# Mutating a nanobody against a NERD domain-containing protein

How does a binder grip a surface that mixes charged side chains with small nonpolar patches and exposed backbone? Polar groups give up water on contact and need suitable partners, while nonpolar groups need a close fit. A nanobody (VHH) faces this problem on a NERD domain-containing protein from Pseudoclavibacter sp. AY1F1.

The target sequence, possibly a single domain of the protein, is: MIVQGRSMLLLDLKYYASGDVTWFSPDGDYLLCRDNPTGREIGSPRRMSRNMKMAHSRFKALFPDHDVRAYVVLIPTNAGLGEIARGTAWPGHVPLVGLPDILDVLRATPQSYAENATDAELRTLLNG

The starting nanobody is: EVQLVESGGGLVQAGGSLRLSCVASGIIVSDHVLAWYRQPPGNERDWVATIADDVIEYADSVKGRFTVSRDNAKNTLYLQMNSLEPEDTATYYCWDLENVIWGQGTLVTVSS

Predicted starting complex, target first:
């Protein structure tokens, strides 16, 4: 989680094999990977759980004055991110993004917000 | 389905003014943190401004010249650009920080 003033970014980091691949979900329940050179699905389907949406809802309820945003972030274990098919999202419309997207989010996140949560309060929530 | 459509770009003389529009569907602009980005030709995207509730922040390079506003009835975000300079030449994008969706953008060219 990243906190900047009234902004809270909840990040679920997924360390997946990468390369010249496309990540997609035809059913919204499982994330699939297609090898672009061969066109074949590779690896095992990965269940797309509701955990991040539930965490997002909990933090919004606890911090109603905060701008709480949630992301699933694809971190490649090899060089290259591959492609994420447009509209690929976890349950509750939590977007699947790459690290460059998170850097753009951080760059645009307001820094002049009055701080409403302390490090101590946030550590209590994260450890509780 | 979230969609952001930028318009209002064009060719303008240095010192001139231009207003960009970003029409949103699938979200309510007053409920989201929205930003303007720009991409000069051959360069990376650069942050311009962010609006969140009653807070608006600007990049130093545009502060005092650019103004962000909303029209909630039209679900539209605006970027008013005054005292334009050739270095403001770029494709301008409206961006929703929650959905991470980029539109096609609108090209602004500032001639000297």
């Amino acid at each position: 989680m990243i906190v900047q003033g009234r902004s809270m970014l909840l990040l679920d980091l997924k360390y997946y094999a990468s390369g010249d691949v496309t990540w997609f979900s035809p059913d919204g329940d499982y994330l699939l990977c297609r090898d672009n050179p061969t066109g074949r699905e590779i690896g095992s389907p990965r269940r797309m759980s509701r955990n991040m949406k539930m965490a997002h809802s909990r933090f919004k309820a606890l911090f109603p004055d905060h701008d709480v945003r949630a992301y699933v972030v694809l971190i490649p274990t090899n060089a290259g991110l591959g492609e994420i098919a447009r509209g690929t999202a976890w349950p509750g419309h939590v977007p699947l993004v790459g690290l460059p997207d998170i850097l753009d989010v951080l760059r645009a996140t307001p820094q002049s917000y009055a701080e409403n949560a302390t490090d101590a309060e946030l550590r209590t929530l994260l450890n509780g | 389905e979230v969609q952001l459509v930028e318009s209002g770009g064009g060719l303008v003389q240095a010192g001139g003014s231009l207003r960009l529009s970003c029409v949103a569907s699938g979200i309510i602009v007053s409920d989201h943190v929205l930003a303007w980005y720009r991409q000069p030709p051959g360069n990376e995207r650069d942050w311009v401004a962010t609006i969140a509730d009653d807070v608006i922040e600007y990049a130093d390079s545009v502060k005092g010249r650019f103004t962000v506003s909303r029209d909630n009835a039209k679900n539209t975000l605006y970027l008013q650009m005054n005292s334009l300079e050739p270095e403001d030449t770029a494709t301008y994008y409206c961006w929703d920080l929650e959905n991470v969706i980029w539109g096609q953008g609108t090209l602004v060219t500032v001639s000297s």

All structures and outcomes here come from computational predictions of the interface, not from measurements. Residues are numbered sequentially along each chain, without an antibody numbering scheme. Each mutant is made from, and compared with, the template: the best design so far.

1. The binder's Leu97, in CDR3, rests against the target's Arg69 and Ala108 and hydrogen-bonds through its backbone to Tyr71. Does L97W hurt predicted binding? Yes, badly. The mutant has no reliable modelled pose, so its contacts are unknown. Tryptophan's double ring is probably too large for this space.

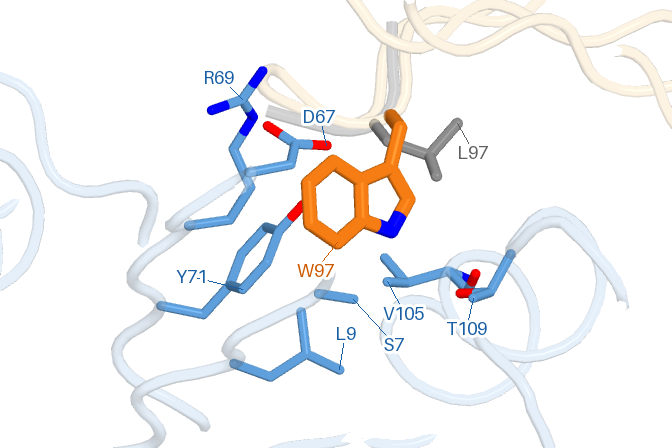
L97W near the target's Arg69, Tyr71 and Val105, with the old side chain gray, the new one orange and target residues blue. Only one of the repeated predictions is pictured each time, with dashes for its possible hydrogen bonds; the text goes by what most predictions agree on, which may be fewer bonds.

2. Val33, in the binder's CDR1, only grazes the target's Asp67 and Pro110. With V33N, is the binder predicted to become less sticky? No, it is about equally sticky. Asn33 hydrogen-bonds to Asp67, while the binder's Ala52 loses its backbone bond to the target's Tyr113. The two may offset each other, and the template stays.

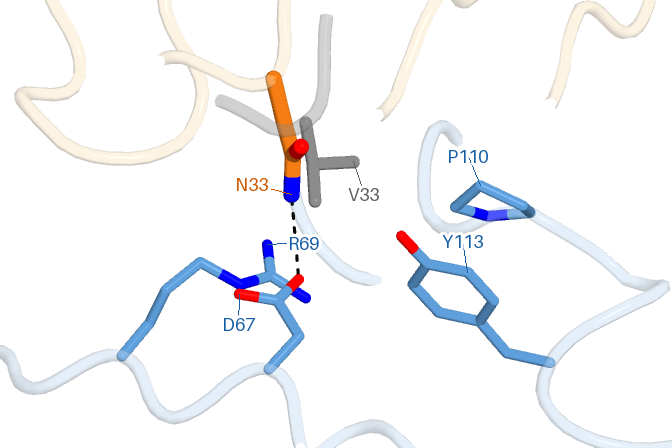
V33N with the target's Asp67, Arg69, Pro110 and Tyr113.

3. The binder's Glu98, in CDR3, lies against the target's Arg69. Does E98N make a better binder in the model? Yes, it does, and the mutant becomes the template. Asn98 still touches Arg69, and the Ala52 bond to the target's Tyr113 disappears, so the contacts do not explain the gain. Glutamate makes no salt bridge here, and a shorter, neutral side chain may cost less to bury.

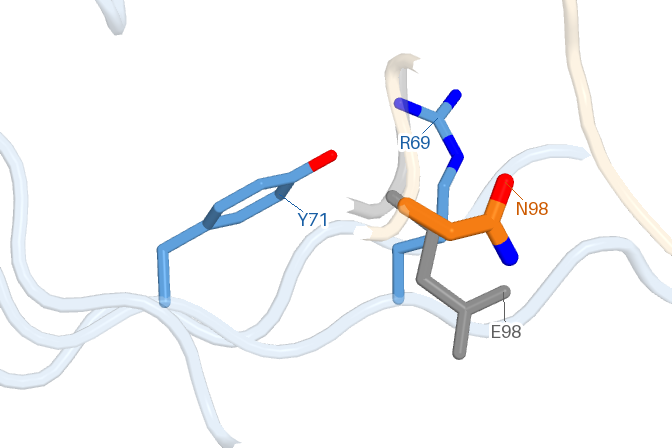
E98N beside the target's Arg69 and Tyr71.

4. Next along CDR3, the binder's Asn99 brushes the target's His93 and Pro95. Is the N99G mutant expected to be a stronger binder? No, it binds about as well, and the template is unchanged. Gly99 just reaches Pro95, and the binder's Tyr37 stops packing against the target's Asp104. The asparagine side chain apparently contributes little.

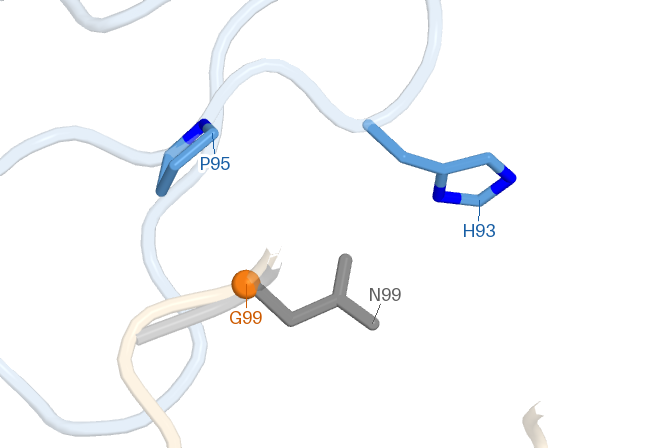
N99G near the target's His93 and Pro95.

5. The binder's Val100, also in CDR3, nestles among the target's Tyr71, Pro95, Val97 and Asp101. Does V100K hurt computed binding? Yes, severely. No trustworthy pose emerges. Although Asp101 might seem a natural partner for lysine, the other neighbours are largely nonpolar and probably accommodate a long, charged side chain poorly.

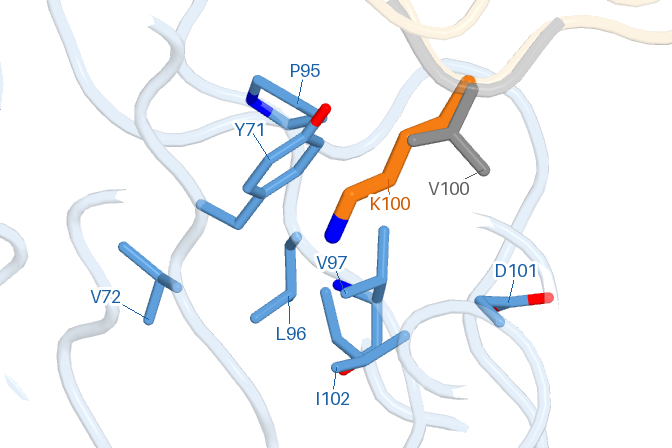
V100K laid onto the template's pose, among the target's Tyr71, Pro95, Val97 and Asp101.

6. The binder's Leu97 still contacts the target's Arg69 and Ala108, with its backbone bonded to Tyr71. Does L97V leave the modelled binder less sticky? No, it becomes stickier, and L97V/E98N is the new template. Valine keeps the backbone bond and sits against Val105 and Ala108 on the target's helix. The binder's Trp95 takes over from Tyr37 in touching Ala108, and its Asp53 gains a salt bridge to the target's Arg6. Together with the tryptophan result, this suggests a tight space that suits a compact side chain.

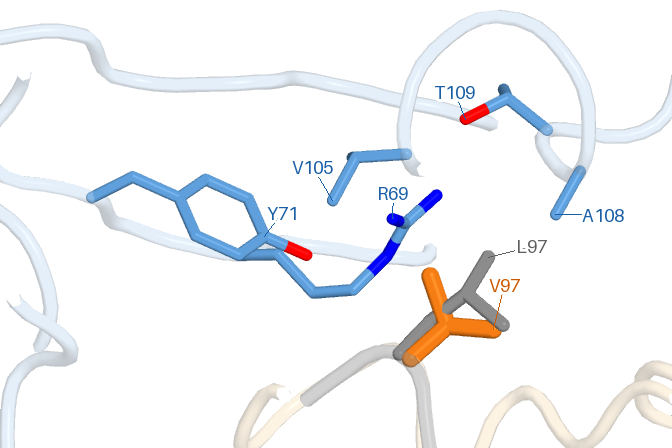
L97V among the target's Arg69, Tyr71, Val105 and Ala108.

7. The binder's Asn98 leans on the target's Arg69. Does N98K improve the binder, as predicted? No, it makes a far worse one. Lys98 still touches Arg69, and the binder gains contacts from Tyr37 to Ala108 and from Trp102 to Arg86. But its Val33 leaves Arg69, Val97 leaves Ala108, and Asp54 loses a salt bridge to Arg6. A long, positive side chain beside arginine may push the interface out of alignment.

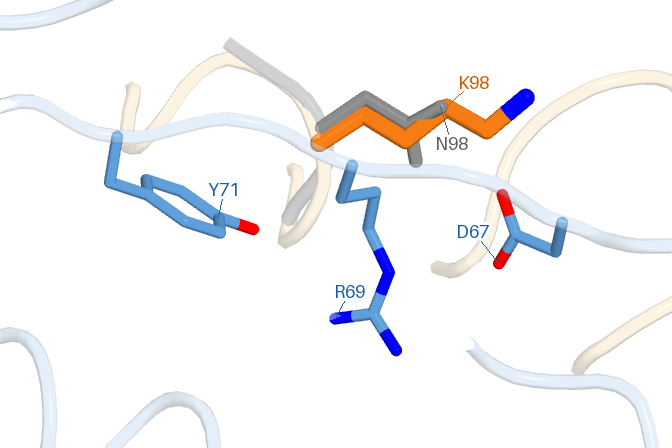
N98K with the target's Asp67, Arg69 and Tyr71.

8. Thr50, in the binder's CDR2, hydrogen-bonds to the backbone of the target's Ala108 and packs against Ala108 and Pro110. Is T50A predicted to bind more strongly? No, it is far weaker, with no dependable pose. Alanine lacks both the hydroxyl and the branching methyl of threonine, so it likely gives up the bond and the close fit together.

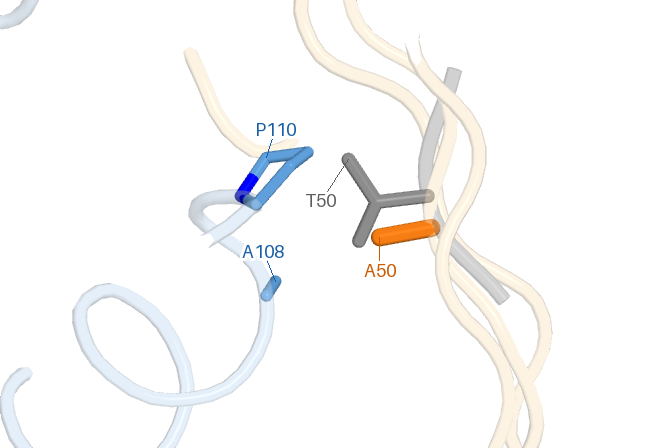
T50A beside the target's Ala108 and Pro110.

9. The template keeps Thr50, bonded to the target's Ala108 and touching Pro110. Does T50R harm predicted binding? Yes, greatly, and again the model cannot place the binder with confidence. Arginine can donate hydrogen bonds, but probably reaches too far for a partner this close. Threonine seems to supply the right group at the right distance.

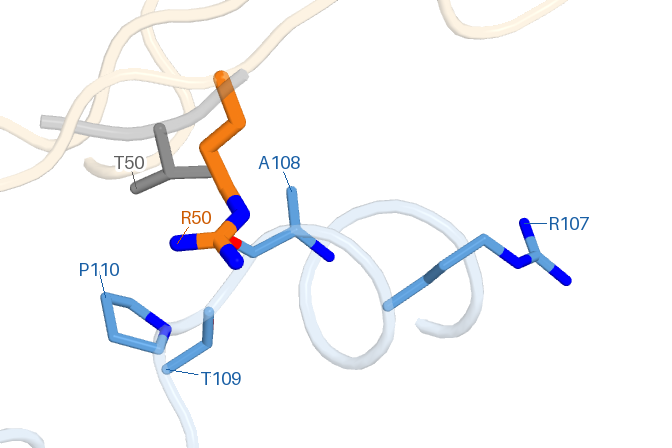
T50R against the target's Arg107, Ala108, Thr109 and Pro110.

10. Back in CDR3, the binder's Asn98 touches the target's Arg69. With the uncharged replacement N98M, is the binder expected to be less sticky? Yes, much less. Met98 maintains that contact, and the binder's Val2 gains a backbone bond to Arg86, but the Val33 contact with Arg69 and the Asp54 bridge to Arg6 vanish. Lysine causes the same two losses, which suggests that length matters here as well as charge.

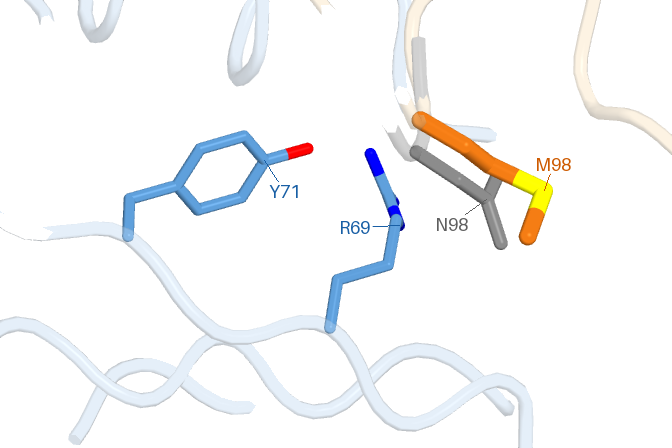
N98M beside the target's Arg69 and Tyr71.

11. The binder's Glu57, in CDR2, lies along the target's Pro110 and Gln111, hydrogen-bonding to the backbone of Gln111 and Ser112 and to the Ser112 side chain. Does E57S make a better binder in the prediction? No, a much worse one. Ser57 hardly reaches Pro110 and makes none of those bonds. The binder's Asp53 and Asp54 also release Arg6, and its Val97 leaves Ala108. Glutamate's reach and carboxylate appear to anchor this target loop.

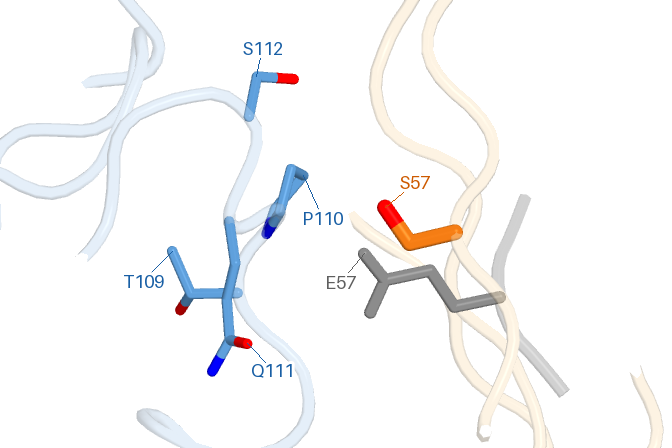
E57S along the target's Thr109, Pro110, Gln111 and Ser112.

12. Nearby in CDR2, the binder's Val55 rests on the target's Tyr113. Is V55D a stronger binder in the model? No, it is much weaker. Asp55 still meets Tyr113, but neighbouring Asp54 loses its bridge to the target's Arg6. A carboxylate is probably a poor partner for the aromatic ring, and a third consecutive aspartate may unsettle the binder's loop.

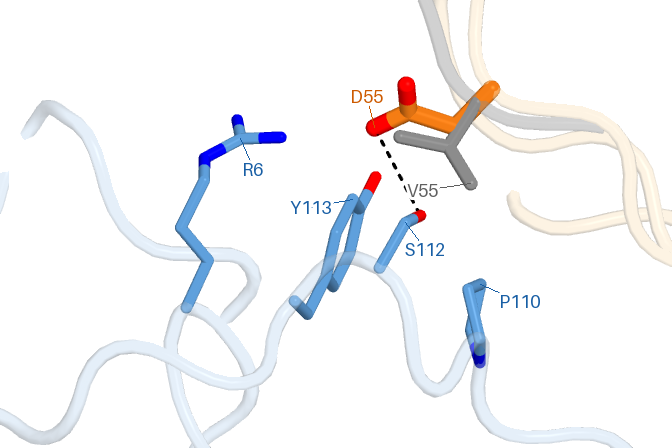
V55D with the target's Arg6, Pro110, Ser112 and Tyr113.

13. The binder's Asn99 makes only glancing contact with the target's His93 and Pro95. Does N99I hurt computed binding? Yes, it does. Isoleucine barely reaches the same pair, while the binder's distant Asp53 and Asp54 lose their bridges to Arg6. The local contacts offer no explanation. Since glycine is tolerated, a branched side chain may constrain CDR3 without adding useful packing.

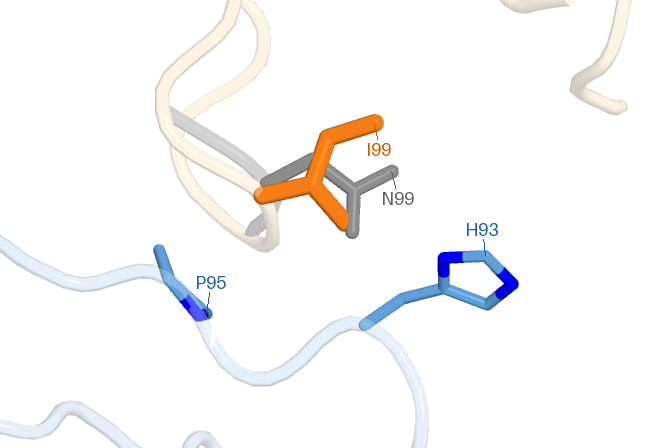
N99I near the target's His93 and Pro95.

14. Asp53, in the binder's CDR2, forms a salt bridge with the target's Arg6. Does D53N make the binder less sticky in the prediction? No, it is about as sticky, and the template stays. Asn53 merely skims the target's Asp65, and the binder's Asp54 loses its bridge too. These bridges seem to be worth little overall, so their loss alone is unlikely to explain the earlier declines.

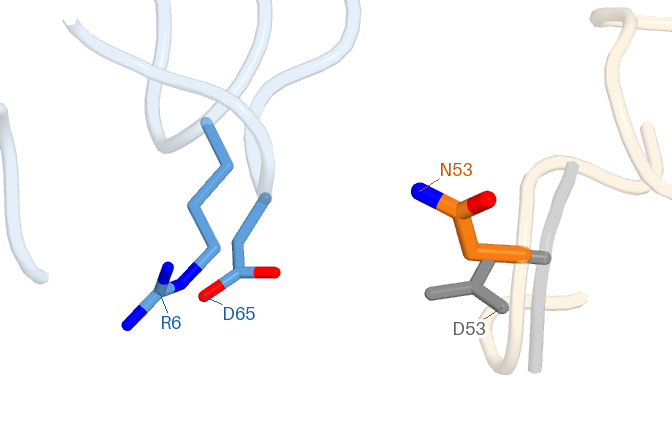
D53N near the target's Arg6 and Asp65.

15. The template therefore retains Asp53, paired with the target's Arg6. Does D53L make a better predicted binder? Yes, it does, and D53L/L97V/E98N becomes the template. Leu53 packs against the target's Arg6, His66, Asp67 and Tyr113, while the binder's Asp54 keeps its salt bridge. Even polar residues have carbon surfaces to cover. As asparagine brings no gain, the benefit probably comes from leucine's packing rather than from removing the charge.

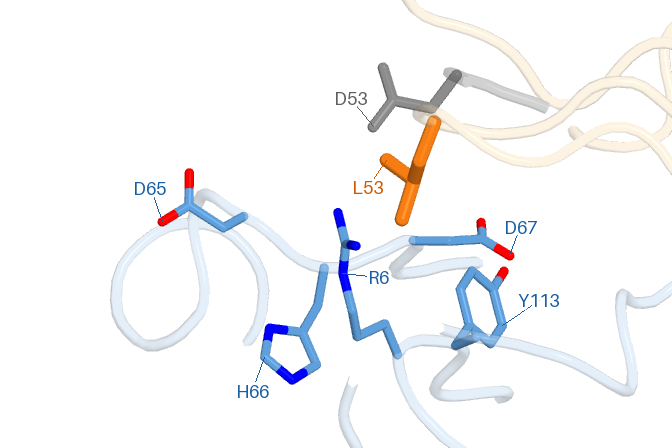
D53L among the target's Arg6, His66, Asp67 and Tyr113.

16. In this template, the binder's Asn98 still lies against the target's Arg69. Is N98Y expected to bind more strongly? No, it is a far weaker binder. Tyr98 touches Arg69, but the binder's Leu53 draws away from Arg6 and Tyr113. Aromatic rings often pair well with arginine, yet here the extra bulk seems to shift the binder, as lysine and methionine may also do.

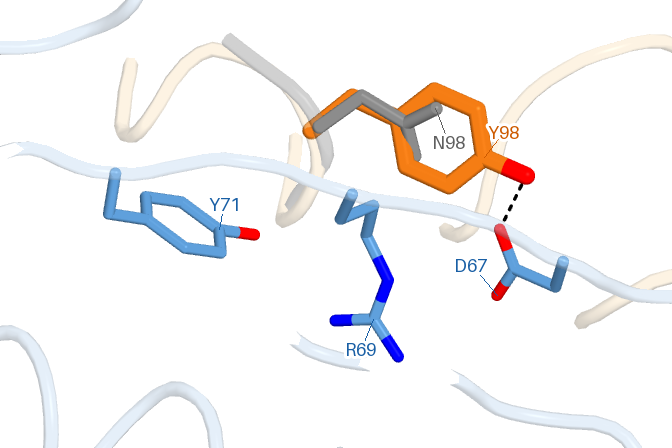
N98Y with the target's Asp67, Arg69 and Tyr71.

The best design overall is D53L/L97V/E98N. It is predicted to bind far better than the starting nanobody, with a confidently modelled interface.

Its sequence is: EVQLVESGGGLVQAGGSLRLSCVASGIIVSDHVLAWYRQPPGNERDWVATIALDVIEYADSVKGRFTVSRDNAKNTLYLQMNSLEPEDTATYYCWDVNNVIWGQGTLVTVSS

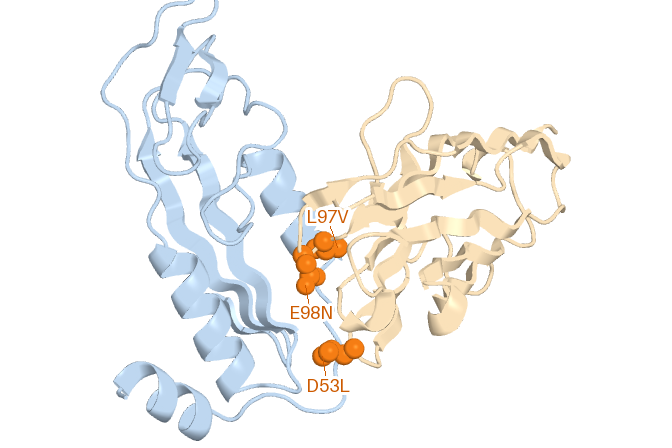
The final complex, with the target pale blue, the binder pale orange and the side chains that differ from the start as orange spheres.

What does this target want from a binder? In CDR2, the predictions favor Thr50 bonded to the backbone of the target's Ala108, and Glu57 reaching the target's Gln111 and Ser112. They also favor nonpolar side chains around the target's Tyr113: valine at binder position 55 and leucine at 53, where packing outperforms a salt bridge.

In CDR3, they favor compact residues. The binder's Val97 fits against the target's Val105 and Ala108, its small, neutral Asn98 lies beside Arg69, and its Val100 occupies the patch formed by Tyr71, Pro95 and Val97. The binder's Tyr37, Trp47 and Trp95 also contact the target's helix, though their importance is untested.

The predictions argue against tryptophan at binder position 97, long or bulky side chains at 98, isoleucine at 99, lysine at 100 and aspartate at 55. They also disfavor alanine or arginine at 50 and serine at 57. Across this site, they favor side chains sized to the available space, with hydrogen bonds to the target's backbone preserved.